# An antibody Fv against a bacterial (2Fe-2S)-binding protein

The target, a bacterial (2Fe-2S)-binding protein, whose residues carry no prefix: MFKVKFSNTGDTAEVEEGSEMIDATRDKGWPIAYGCEDGMCGTCIVKVNEGMENLPEMSEQESQTLEVMGMNDGQHRLACQCKVNGDVTIEGM

The starting Fv, with heavy (H:) and light (L:) chains each numbered sequentially: VH: EVQLQESGPGLVKPSQSLSLTCTVTGYSPSPLYALNWLRQLPGNKLEWMGYISFIGVINYNPSLKRRISITRDTSKNQFFLQLNSVTTEDTATYYCARLELTDGILKEYWGQGTSVTVSS VL: DIQMTQTTSSLSASLGDRVTISCRASQDISKPVNWYQQKPDGTVKLLIYYASRLQSGVPSRFSGSGSGTDYSLTISNLDQDDIATYFCQQTYGLPYTFGGGTKLEIK

Computed backbone of the complex, before any changes:
Amino acid sequence: MFKVKFSNTGDTAEVEEGSEMIDATRDKGWPIAYGCEDGMCGTCIVKVNEGMENLPEMSEQESQTLEVMGMNDGQHRLACQCKVNGDVTIEGM
Amino acid sequence: EVQLQESGPGLVKPSQSLSLTCTVTGYSPSPLYALNWLRQLPGNKLEWMGYISFIGVINYNPSLKRRISITRDTSKNQFFLQLNSVTTEDTATYYCARLELTDGILKEYWGQGTSVTVSS
Amino acid sequence: DIQMTQTTSSLSASLGDRVTISCRASQDISKPVNWYQQKPDGTVKLLIYYASRLQSGVPSRFSGSGSGTDYSLTISNLDQDDIATYFCQQTYGLPYTFGGGTKLEIK
Repeated sequence: MFKVKFSNTGDTAEVEEGSEMIDATRDKGWPIAYGCEDGMCGTCIVKVNEGMENLPEMSEQESQTLEVMGMNDGQHRLACQCKVNGDVTIEGM
Repeated sequence: EVQLQESGPGLVKPSQSLSLTCTVTGYSPSPLYALNWLRQLPGNKLEWMGYISFIGVINYNPSLKRRISITRDTSKNQFFLQLNSVTTEDTATYYCARLELTDGILKEYWGQGTSVTVSS
Repeated sequence: DIQMTQTTSSLSASLGDRVTISCRASQDISKPVNWYQQKPDGTVKLLIYYASRLQSGVPSRFSGSGSGTDYSLTISNLDQDDIATYFCQQTYGLPYTFGGGTKLEIK
């Protein structure tokens, strides 16, 4: 079991390895917006405060969406593109 | 087709401010963009100055920090560059460039550039 | 700042040749590298993004490759229209930075 911490409130979700971040955050009702869910629209952006190494490498699509948003800075991910492979702390925008 | 055009004075005196406008025209289906300002200094040296993204995120080159301001007027589809306290080292050709993302397809459009000379 | 180095500033080649222009990053940057063509009149076009992806409308005789610190642009079947200066750029980290350019001439 891994912890996904929502730093905005301090709430946590416990998930199994490889769980989709979108499912964990929706199951908890955290205020993260989801749109296209395929990395093209950028509505699910989160800041990763801790545990970036526990998320998969960005795909080319996620990287380019973040670039055009001005957020491809090593600190942000699209939550719909993340599987949880270790403890992570995220911050909603 | 998206088109970009830089405009502004071609001659600016040292210690004054340089102000340029990038006007974006033509049809673009994409709401996802970043508008960049760049310049080419003598010796073919291209320098990224900064950008403003479609959600209003701004980043500047630290070499220009405190002198540079990028703003926009979305109702007129115009983007503005201001560079304060210029010296002759700011003599360059200035470009705006618009990066767009539509359905996973990336396109980038450049203006034709505008020459600015800083001279007394 | 990440420095991008194009050690060849000028290159002469013949029509129909294949040329390769190199670009080296001062650190491992994992592929957000663009290649630009600047024509003699000053117009600039993106050719390649993400190290190897062709922008729409760019002829397939342009190709990009590389990873880590070493990147290259290859132009096959060199054409008169390819007379230009070519720049690499990294968008891995801010500030975005360009190489010094490689001017291509046809002899």

All structures and binding outcomes here come from computation, and none has been measured.

## Variant 1

The mutations L to E at position H:101 and Y to L at position L:50 are predicted to weaken binding severely, and the starting design remains the current lead. In that design, H:L101 in CDR-H3 rests against Q64, T65 and V68 on a target helix, while L:Y50 in CDR-L2 lies against E60. The variant has no reliable modelled pose. A carboxylate may be unwelcome beside a helix that already carries E60 and E67, but the lost aromatic ring could matter as much.

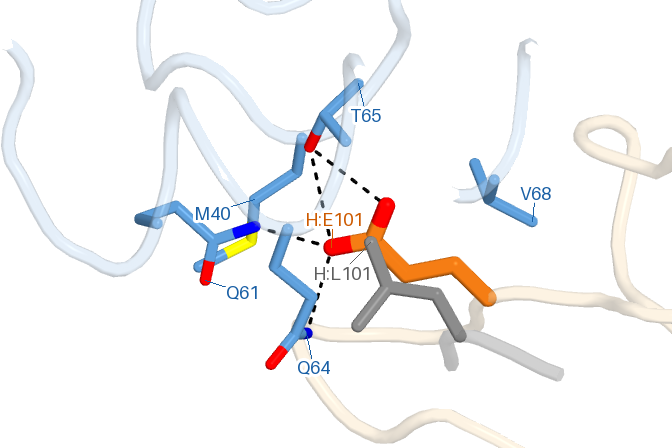
L to E at H:101 near M40, Q61, Q64, T65 and V68, with the old side chain gray, the new one orange and target residues blue. The close-ups each come from a single predicted structure, whose polar contacts are dashed; the discussion ignores those that don't recur across predictions.

## Variant 2

With A to Y at position H:34 and D to F at position H:103, the Fv is a far poorer predicted binder. H:A34 in CDR-H1 sits against V68, whereas H:D103 in CDR-H3 only grazes M40. Again no dependable pose emerges. A tyrosine probably cannot fit where a methyl group already meets the target, although the two mutations are not tested separately.

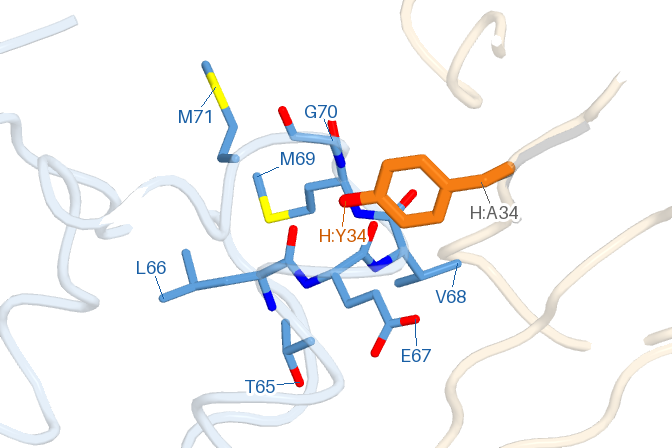
A to Y at H:34, with the variant laid onto the earlier pose beside target residues T65 to M71.

## Variant 3

A single mutation, L to K at position H:99, is predicted to strengthen binding and gives a new lead. The leucine in CDR-H3 offers only nonpolar contact to the acidic E67. Lysine forms a salt bridge with E67 and also lies against V68. Its shape appears to suit this spot: a charged tip answers the glutamate, and a hydrocarbon stem serves the neighbouring valine.

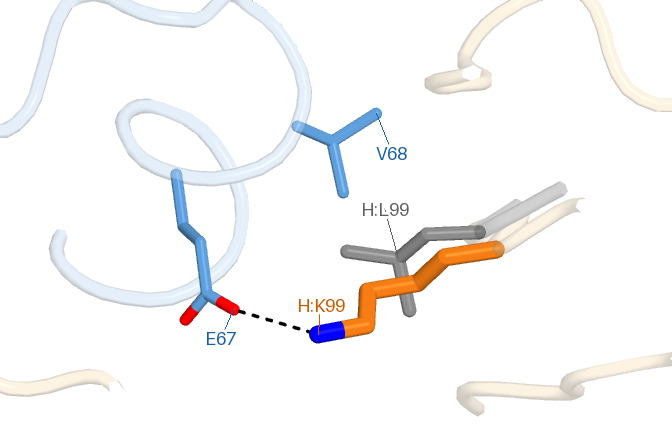
L to K at H:99, shown with E67 and V68.

## Variant 4

Combining Y to T at position H:51 with D to Y at position H:103 yields a better predicted binder, and both mutations are carried forward. H:Y51 in CDR-H2 lies against G70, but the threonine makes no lasting target contact. H:Y103 merely brushes M40, as the aspartate does. Elsewhere, L:Y50 gains a hydrogen bond to the E60 backbone. The contacts at the mutated sites do not explain the gain; less crowding near G70, or one less negative charge facing an acidic target, might contribute.

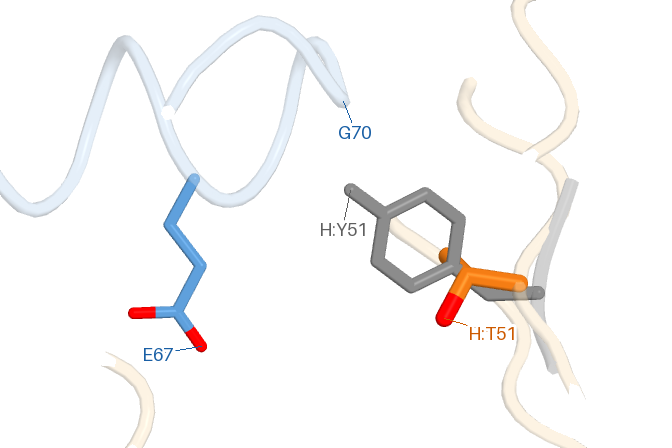
Y to T at H:51, shown with E67 and G70.

## Variant 5

The pair A to G at position H:34 and V to M at position H:57 is predicted to strengthen binding, and this variant takes the lead. Side-chain contact between H:A34 and V68 gives way to a hydrogen bond between the two backbones. In CDR-H2, H:V57 touches G70 and M71, while the longer methionine reaches a hydrophobic cluster of I45, M71 and M93.

The surroundings shift too. H:L32 picks up C41 and T65, and H:T51 meets G70. H:S53 loses its hydrogen bond to the M69 backbone, and H:F54 and H:L101 leave V68. Glycine plausibly allows a closer backbone approach while methionine covers more nonpolar surface, but neither can be credited alone.

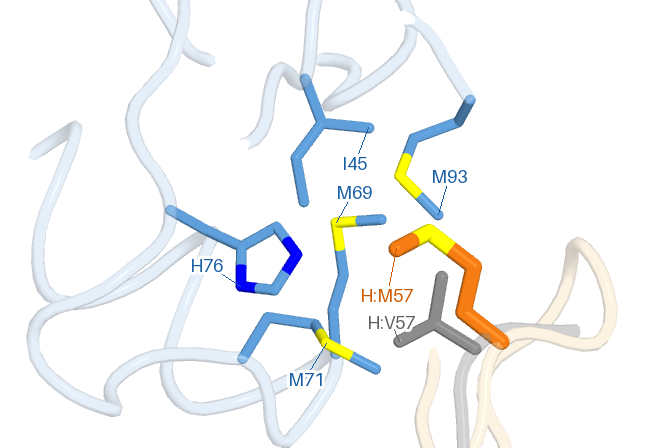
V to M at H:57, with the old binder laid onto the new pose near I45, M69, M71, H76 and M93.

## Variant 6

Predicted binding is essentially unchanged by P to A at position L:32 and Y to H at position L:92, so the current lead stays. L:P32 in CDR-L1 skims S63, E67 and N72, and alanine has no persistent contact. At L:92 in CDR-L3, either ring only grazes N72. Such marginal contacts seem to contribute little.

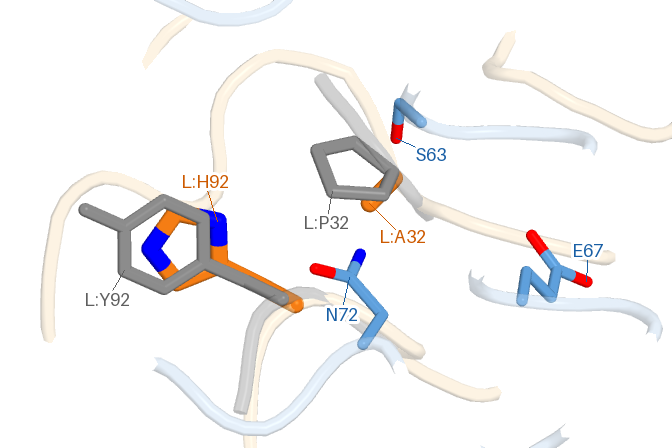
P to A at L:32 and Y to H at L:92, shown with S63, E67 and N72.

## Variant 7

The mutations Y to F at position H:103 and S to T at position L:30 leave predicted binding about level and are not kept. H:Y103 rests on M40 in the current lead, and phenylalanine does the same, suggesting that the hydroxyl is dispensable. Serine and threonine at L:30 in CDR-L1 both have only a faint contact with E57.

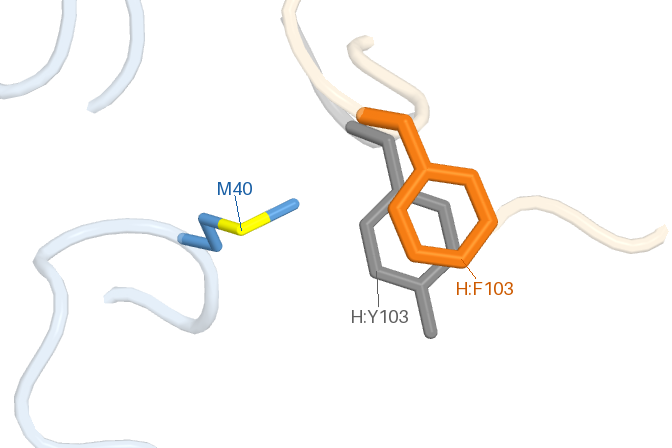
Y to F at H:103, shown with M40.

## Variant 8

Changing N to I at position H:59 and Y to L at position L:50 makes a much poorer predicted binder. H:N59 in CDR-H2 hydrogen-bonds to the G70 backbone and to D73, and lies against M71. Isoleucine touches G70 and M71, but its side chain cannot form those bonds. L:L50 keeps contact with E60 and adds Q64, while H:L106 loses V68. Polar groups left without a partner may be costly, though the replacement of L:Y50, shared with variant 1, is also suspect.

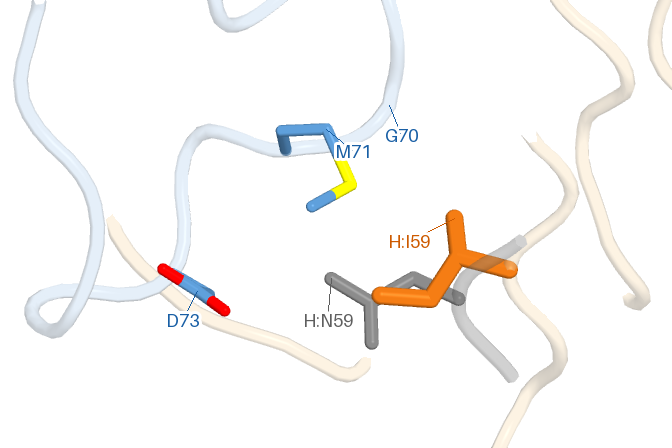
N to I at H:59, shown with G70, M71 and D73.

## Variant 9

With L to Q at position H:101 and Y to R at position L:96, predicted binding hardly moves, and the current lead is retained. In place of leucine's packing on Q64 and T65, glutamine hydrogen-bonds to Q61, Q64, T65 and the M40 backbone. In CDR-L3, L:Y96 covers G70 and N72 and bonds to the N72 backbone, whereas arginine bonds to the E67 backbone instead.

H:G104 and H:L106 gain contact with Q64, but H:L32 loses T65 and H:Y103 loses M40. Gains and losses may cancel. New hydrogen bonds also replace bonds to water, so they need not bring a net benefit.

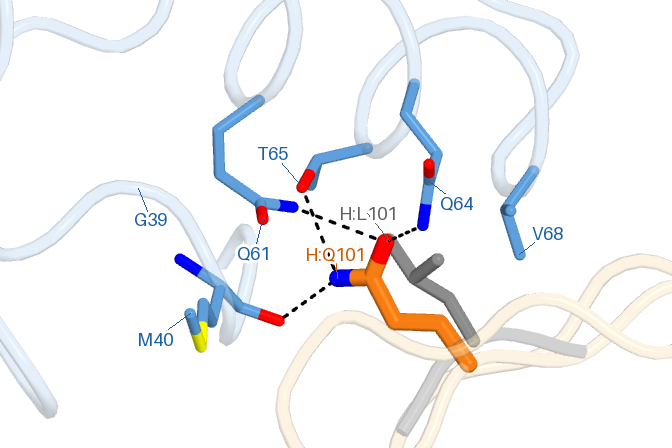
L to Q at H:101, shown with G39, M40, Q61, Q64, T65 and V68.

## Variant 10

The variant carrying Y to S at position H:33 and F to Y at position H:54 is a comparable predicted binder and is set aside. Both residues at H:33 in CDR-H1 scarcely reach V68. In CDR-H2, H:F54 lies against M69, while tyrosine hydrogen-bonds to the C41 backbone instead. H:K99 loses its packing against E67. The exchange of a nonpolar contact for a polar one appears roughly even.

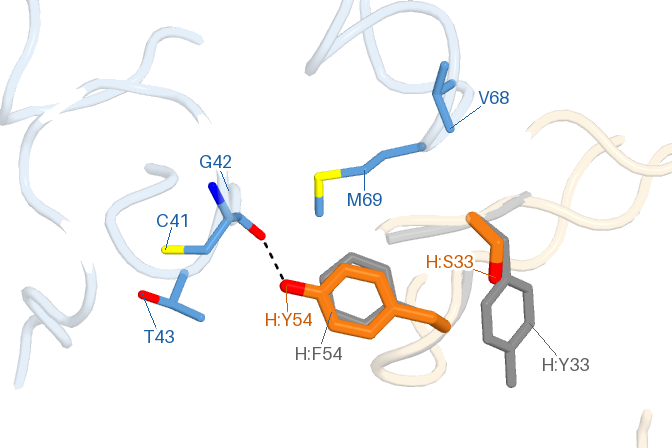
F to Y at H:54 and Y to S at H:33, shown with C41, G42, T43, V68 and M69.

## Variant 11

Together, L to S at position H:101 and P to Y at position L:32 are predicted to strengthen binding, and the variant becomes the current lead. Serine replaces the leucine's packing on Q64 and T65 with a hydrogen bond to Q64. Where proline only skims the target, L:Y32 lies against S63 and hydrogen-bonds to it.

H:L32 moves from C41 to M69, and H:F54 gains G42 and T43. Packing of H:K99 on E67 and of H:Y103 on M40 is lost. Both new side chains offer neutral hydroxyls to polar helix residues, a plausible source of the gain, although their shares are unknown.

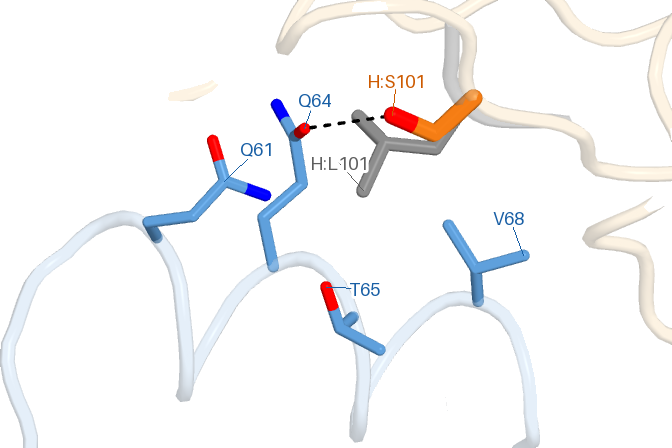
L to S at H:101, shown with Q61, Q64, T65 and V68.

## Variant 12

A steep fall in predicted binding follows F to K at position H:54 and S to D at position H:101. In the current lead, H:F54 covers G42, T43 and M69, and H:S101 bonds to Q64. The variant cannot be placed on the target with confidence. Both mutations bring charge to uncharged partners, which may carry a heavy desolvation cost. As in variant 1, an acid at H:101 accompanies the loss of the pose, but neither case isolates it.

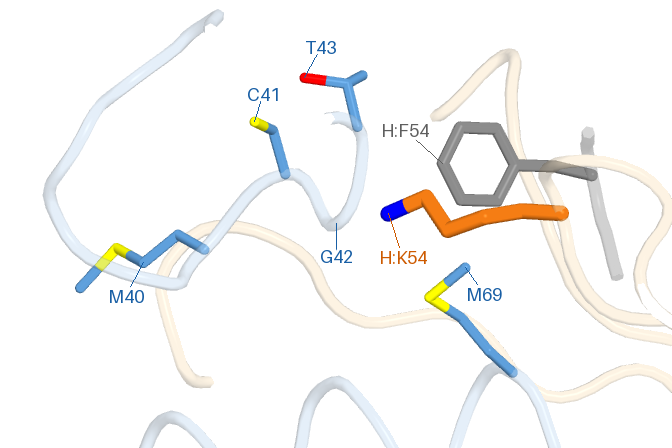
F to K at H:54, with the variant laid onto the earlier pose near M40, C41, G42, T43 and M69.

## Variant 13

On its own, F to H at position H:54 is predicted to leave binding much as it is, and it is not adopted. Histidine keeps M69 and trades contact with G42 and T43 for a hydrogen bond to the C41 backbone. H:Y103 regains M40. Taken with variant 10, this suggests that the site accepts different aromatic rings, including polar ones.

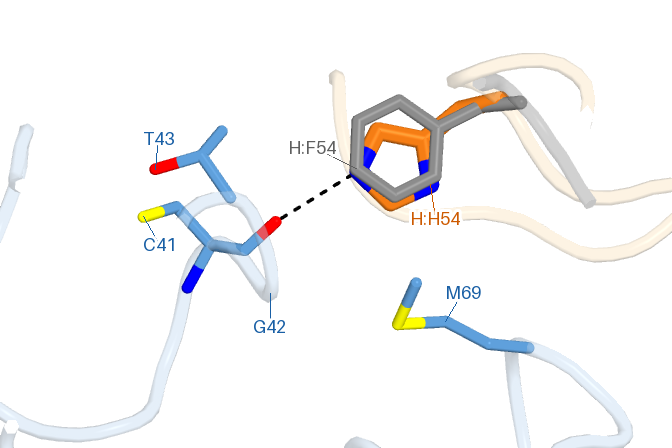
F to H at H:54, shown with C41, G42, T43 and M69.

## Variant 14

The mutations Y to V at position H:33 and L to I at position H:106 give a poorer predicted binder. Their own contacts hardly change: H:33 still grazes V68, and H:106 in CDR-H3 still rests on Q64. However, H:G34 loses its backbone hydrogen bond to V68, and H:F54 loses G42. Both new residues are β-branched and restrict backbone conformation, so the cost may be indirect. Since serine is tolerated at H:33 in variant 10, loss of the ring alone is an unlikely cause.

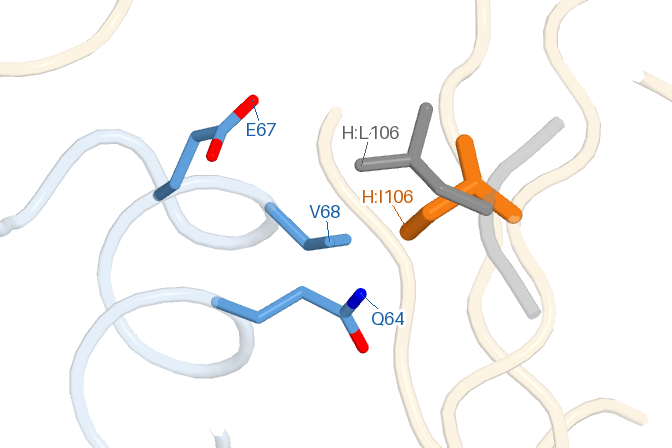
L to I at H:106, shown with Q64, E67 and V68.

## Variant 15

Introducing Y to I at position H:33 and Y to H at position L:50 is predicted to weaken binding greatly. Isoleucine only brushes V68, and histidine stays against E60, much like the tyrosines they replace. H:K99 regains packing on E67 and H:Y103 on M40, but the bond from H:G34 to V68 disappears again, and H:F54 leaves G42 and T43. A β-branched neighbour may displace the glycine backbone. The mutation at L:50 could also contribute, since each replacement of that tyrosine accompanies a large predicted loss.

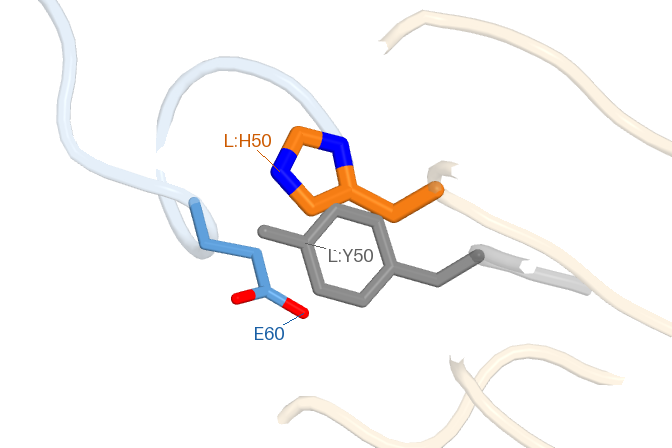
Y to H at L:50, shown with E60.

## Variant 16

The lone mutation L to N at position H:32 makes the Fv a poorer predicted binder. This CDR-H1 leucine spans T65, V68 and M69, whereas asparagine retains only V68. Renewed contact between H:Y103 and M40 does not compensate. The largely nonpolar patch appears to favor a hydrocarbon side chain over a similarly sized amide.

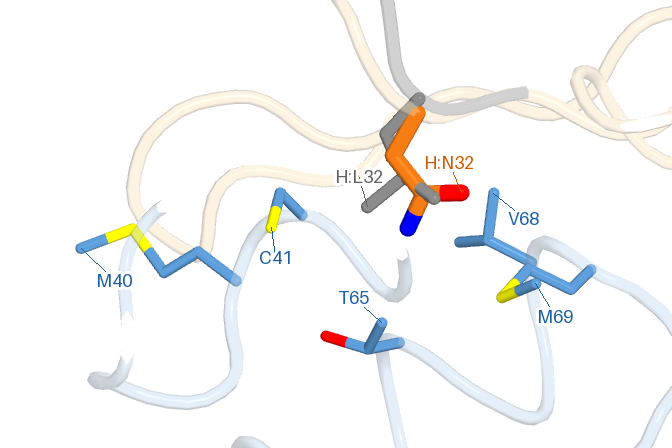
L to N at H:32, shown with M40, C41, T65, V68 and M69.

## Variant 17

With G to A at position H:34 and M to I at position H:57, predicted binding weakens drastically. The mutations affect the backbone approach to V68 and the reach into I45, M71 and M93, and no trustworthy pose remains. The starting design accommodates alanine at H:34, so the methyl group is not forbidden in itself. It may conflict with the adjusted interface, or the shorter, branched isoleucine may fit the hydrophobic cluster badly.

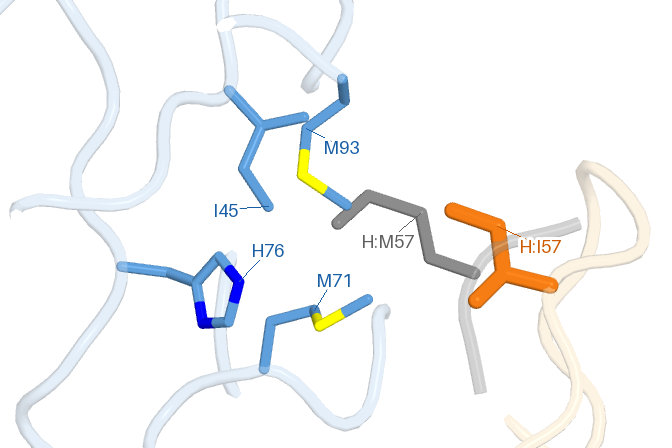
M to I at H:57, shown with I45, M71, H76 and M93.

## Variant 18

Pairing L to I at position H:32 with N to R at position H:59 produces a far poorer predicted binder, and the current lead stands. Isoleucine touches M40 instead of T65, V68 and M69. Arginine keeps asparagine's bond to the G70 backbone and its contact with M71, adds packing on G70, and forms a salt bridge with D73.

H:F54 shifts from G42 and T43 to C41, and L:Y32 loses its bond to S63, while H:K99 packs on E67 and H:S101 bonds to Q61. Vacating the nonpolar patch is a plausible cost, in line with variant 16, though the bulky arginine may also disturb the fit. An attractive salt bridge does not guarantee a predicted gain.

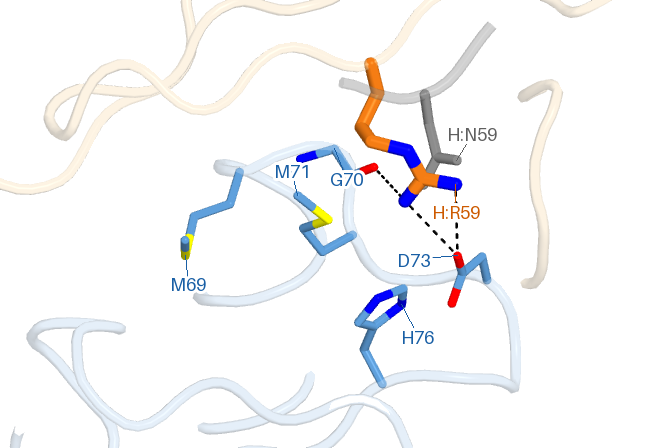
N to R at H:59, shown with M69, G70, M71, D73 and H76.

## The final design

The best design is variant 11, a far better predicted binder than the start, with a confidently modelled interface. It carries H:G34, H:T51, H:M57, H:K99, H:S101, H:Y103 and L:Y32.

Its sequence: VH: EVQLQESGPGLVKPSQSLSLTCTVTGYSPSPLYGLNWLRQLPGNKLEWMGTISFIGMINYNPSLKRRISITRDTSKNQFFLQLNSVTTEDTATYYCARKESTYGILKEYWGQGTSVTVSS VL: DIQMTQTTSSLSASLGDRVTISCRASQDISKYVNWYQQKPDGTVKLLIYYASRLQSGVPSRFSGSGSGTDYSLTISNLDQDDIATYFCQQTYGLPYTFGGGTKLEIK

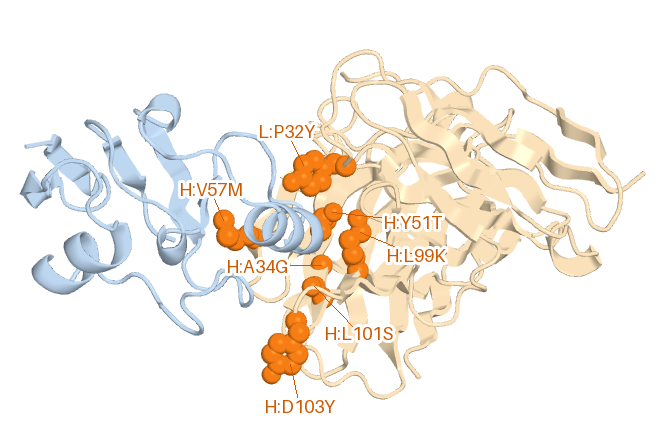
The final complex, with the target pale blue, the binder pale orange and side chains that differ from the start as orange spheres.

## What this target wants from a binder

The predictions favor a binder that grips the helix from E60 to M69 and the loop from G70 to D73. The nonpolar surface suits leucine at H:32 against T65, V68 and M69, an aromatic ring at H:54 beside M69, and a long, flexible methionine at H:57 reaching I45, M71 and M93. Glycine at H:34 goes with a direct backbone bond to V68.

The polar surface suits well-placed partners. Lysine at H:99 for E67 is the one gain shown by a single mutation, and L:R53 similarly pairs with E60. Neutral hydrogen-bonding side chains serve Q64 (H:S101), S63 (L:Y32), N72 (L:Y96), and G70 and D73 (H:N59).

The predictions disfavor asparagine at H:32. With less certainty, because the mutations come in pairs, they also disfavor acids at H:101, lysine at H:54, bulk at H:34, β-branched residues at H:32, H:33 and H:57, and replacement of L:Y50 or H:N59. Conservative changes at the margins, such as at L:30 and L:92, are predicted to matter little.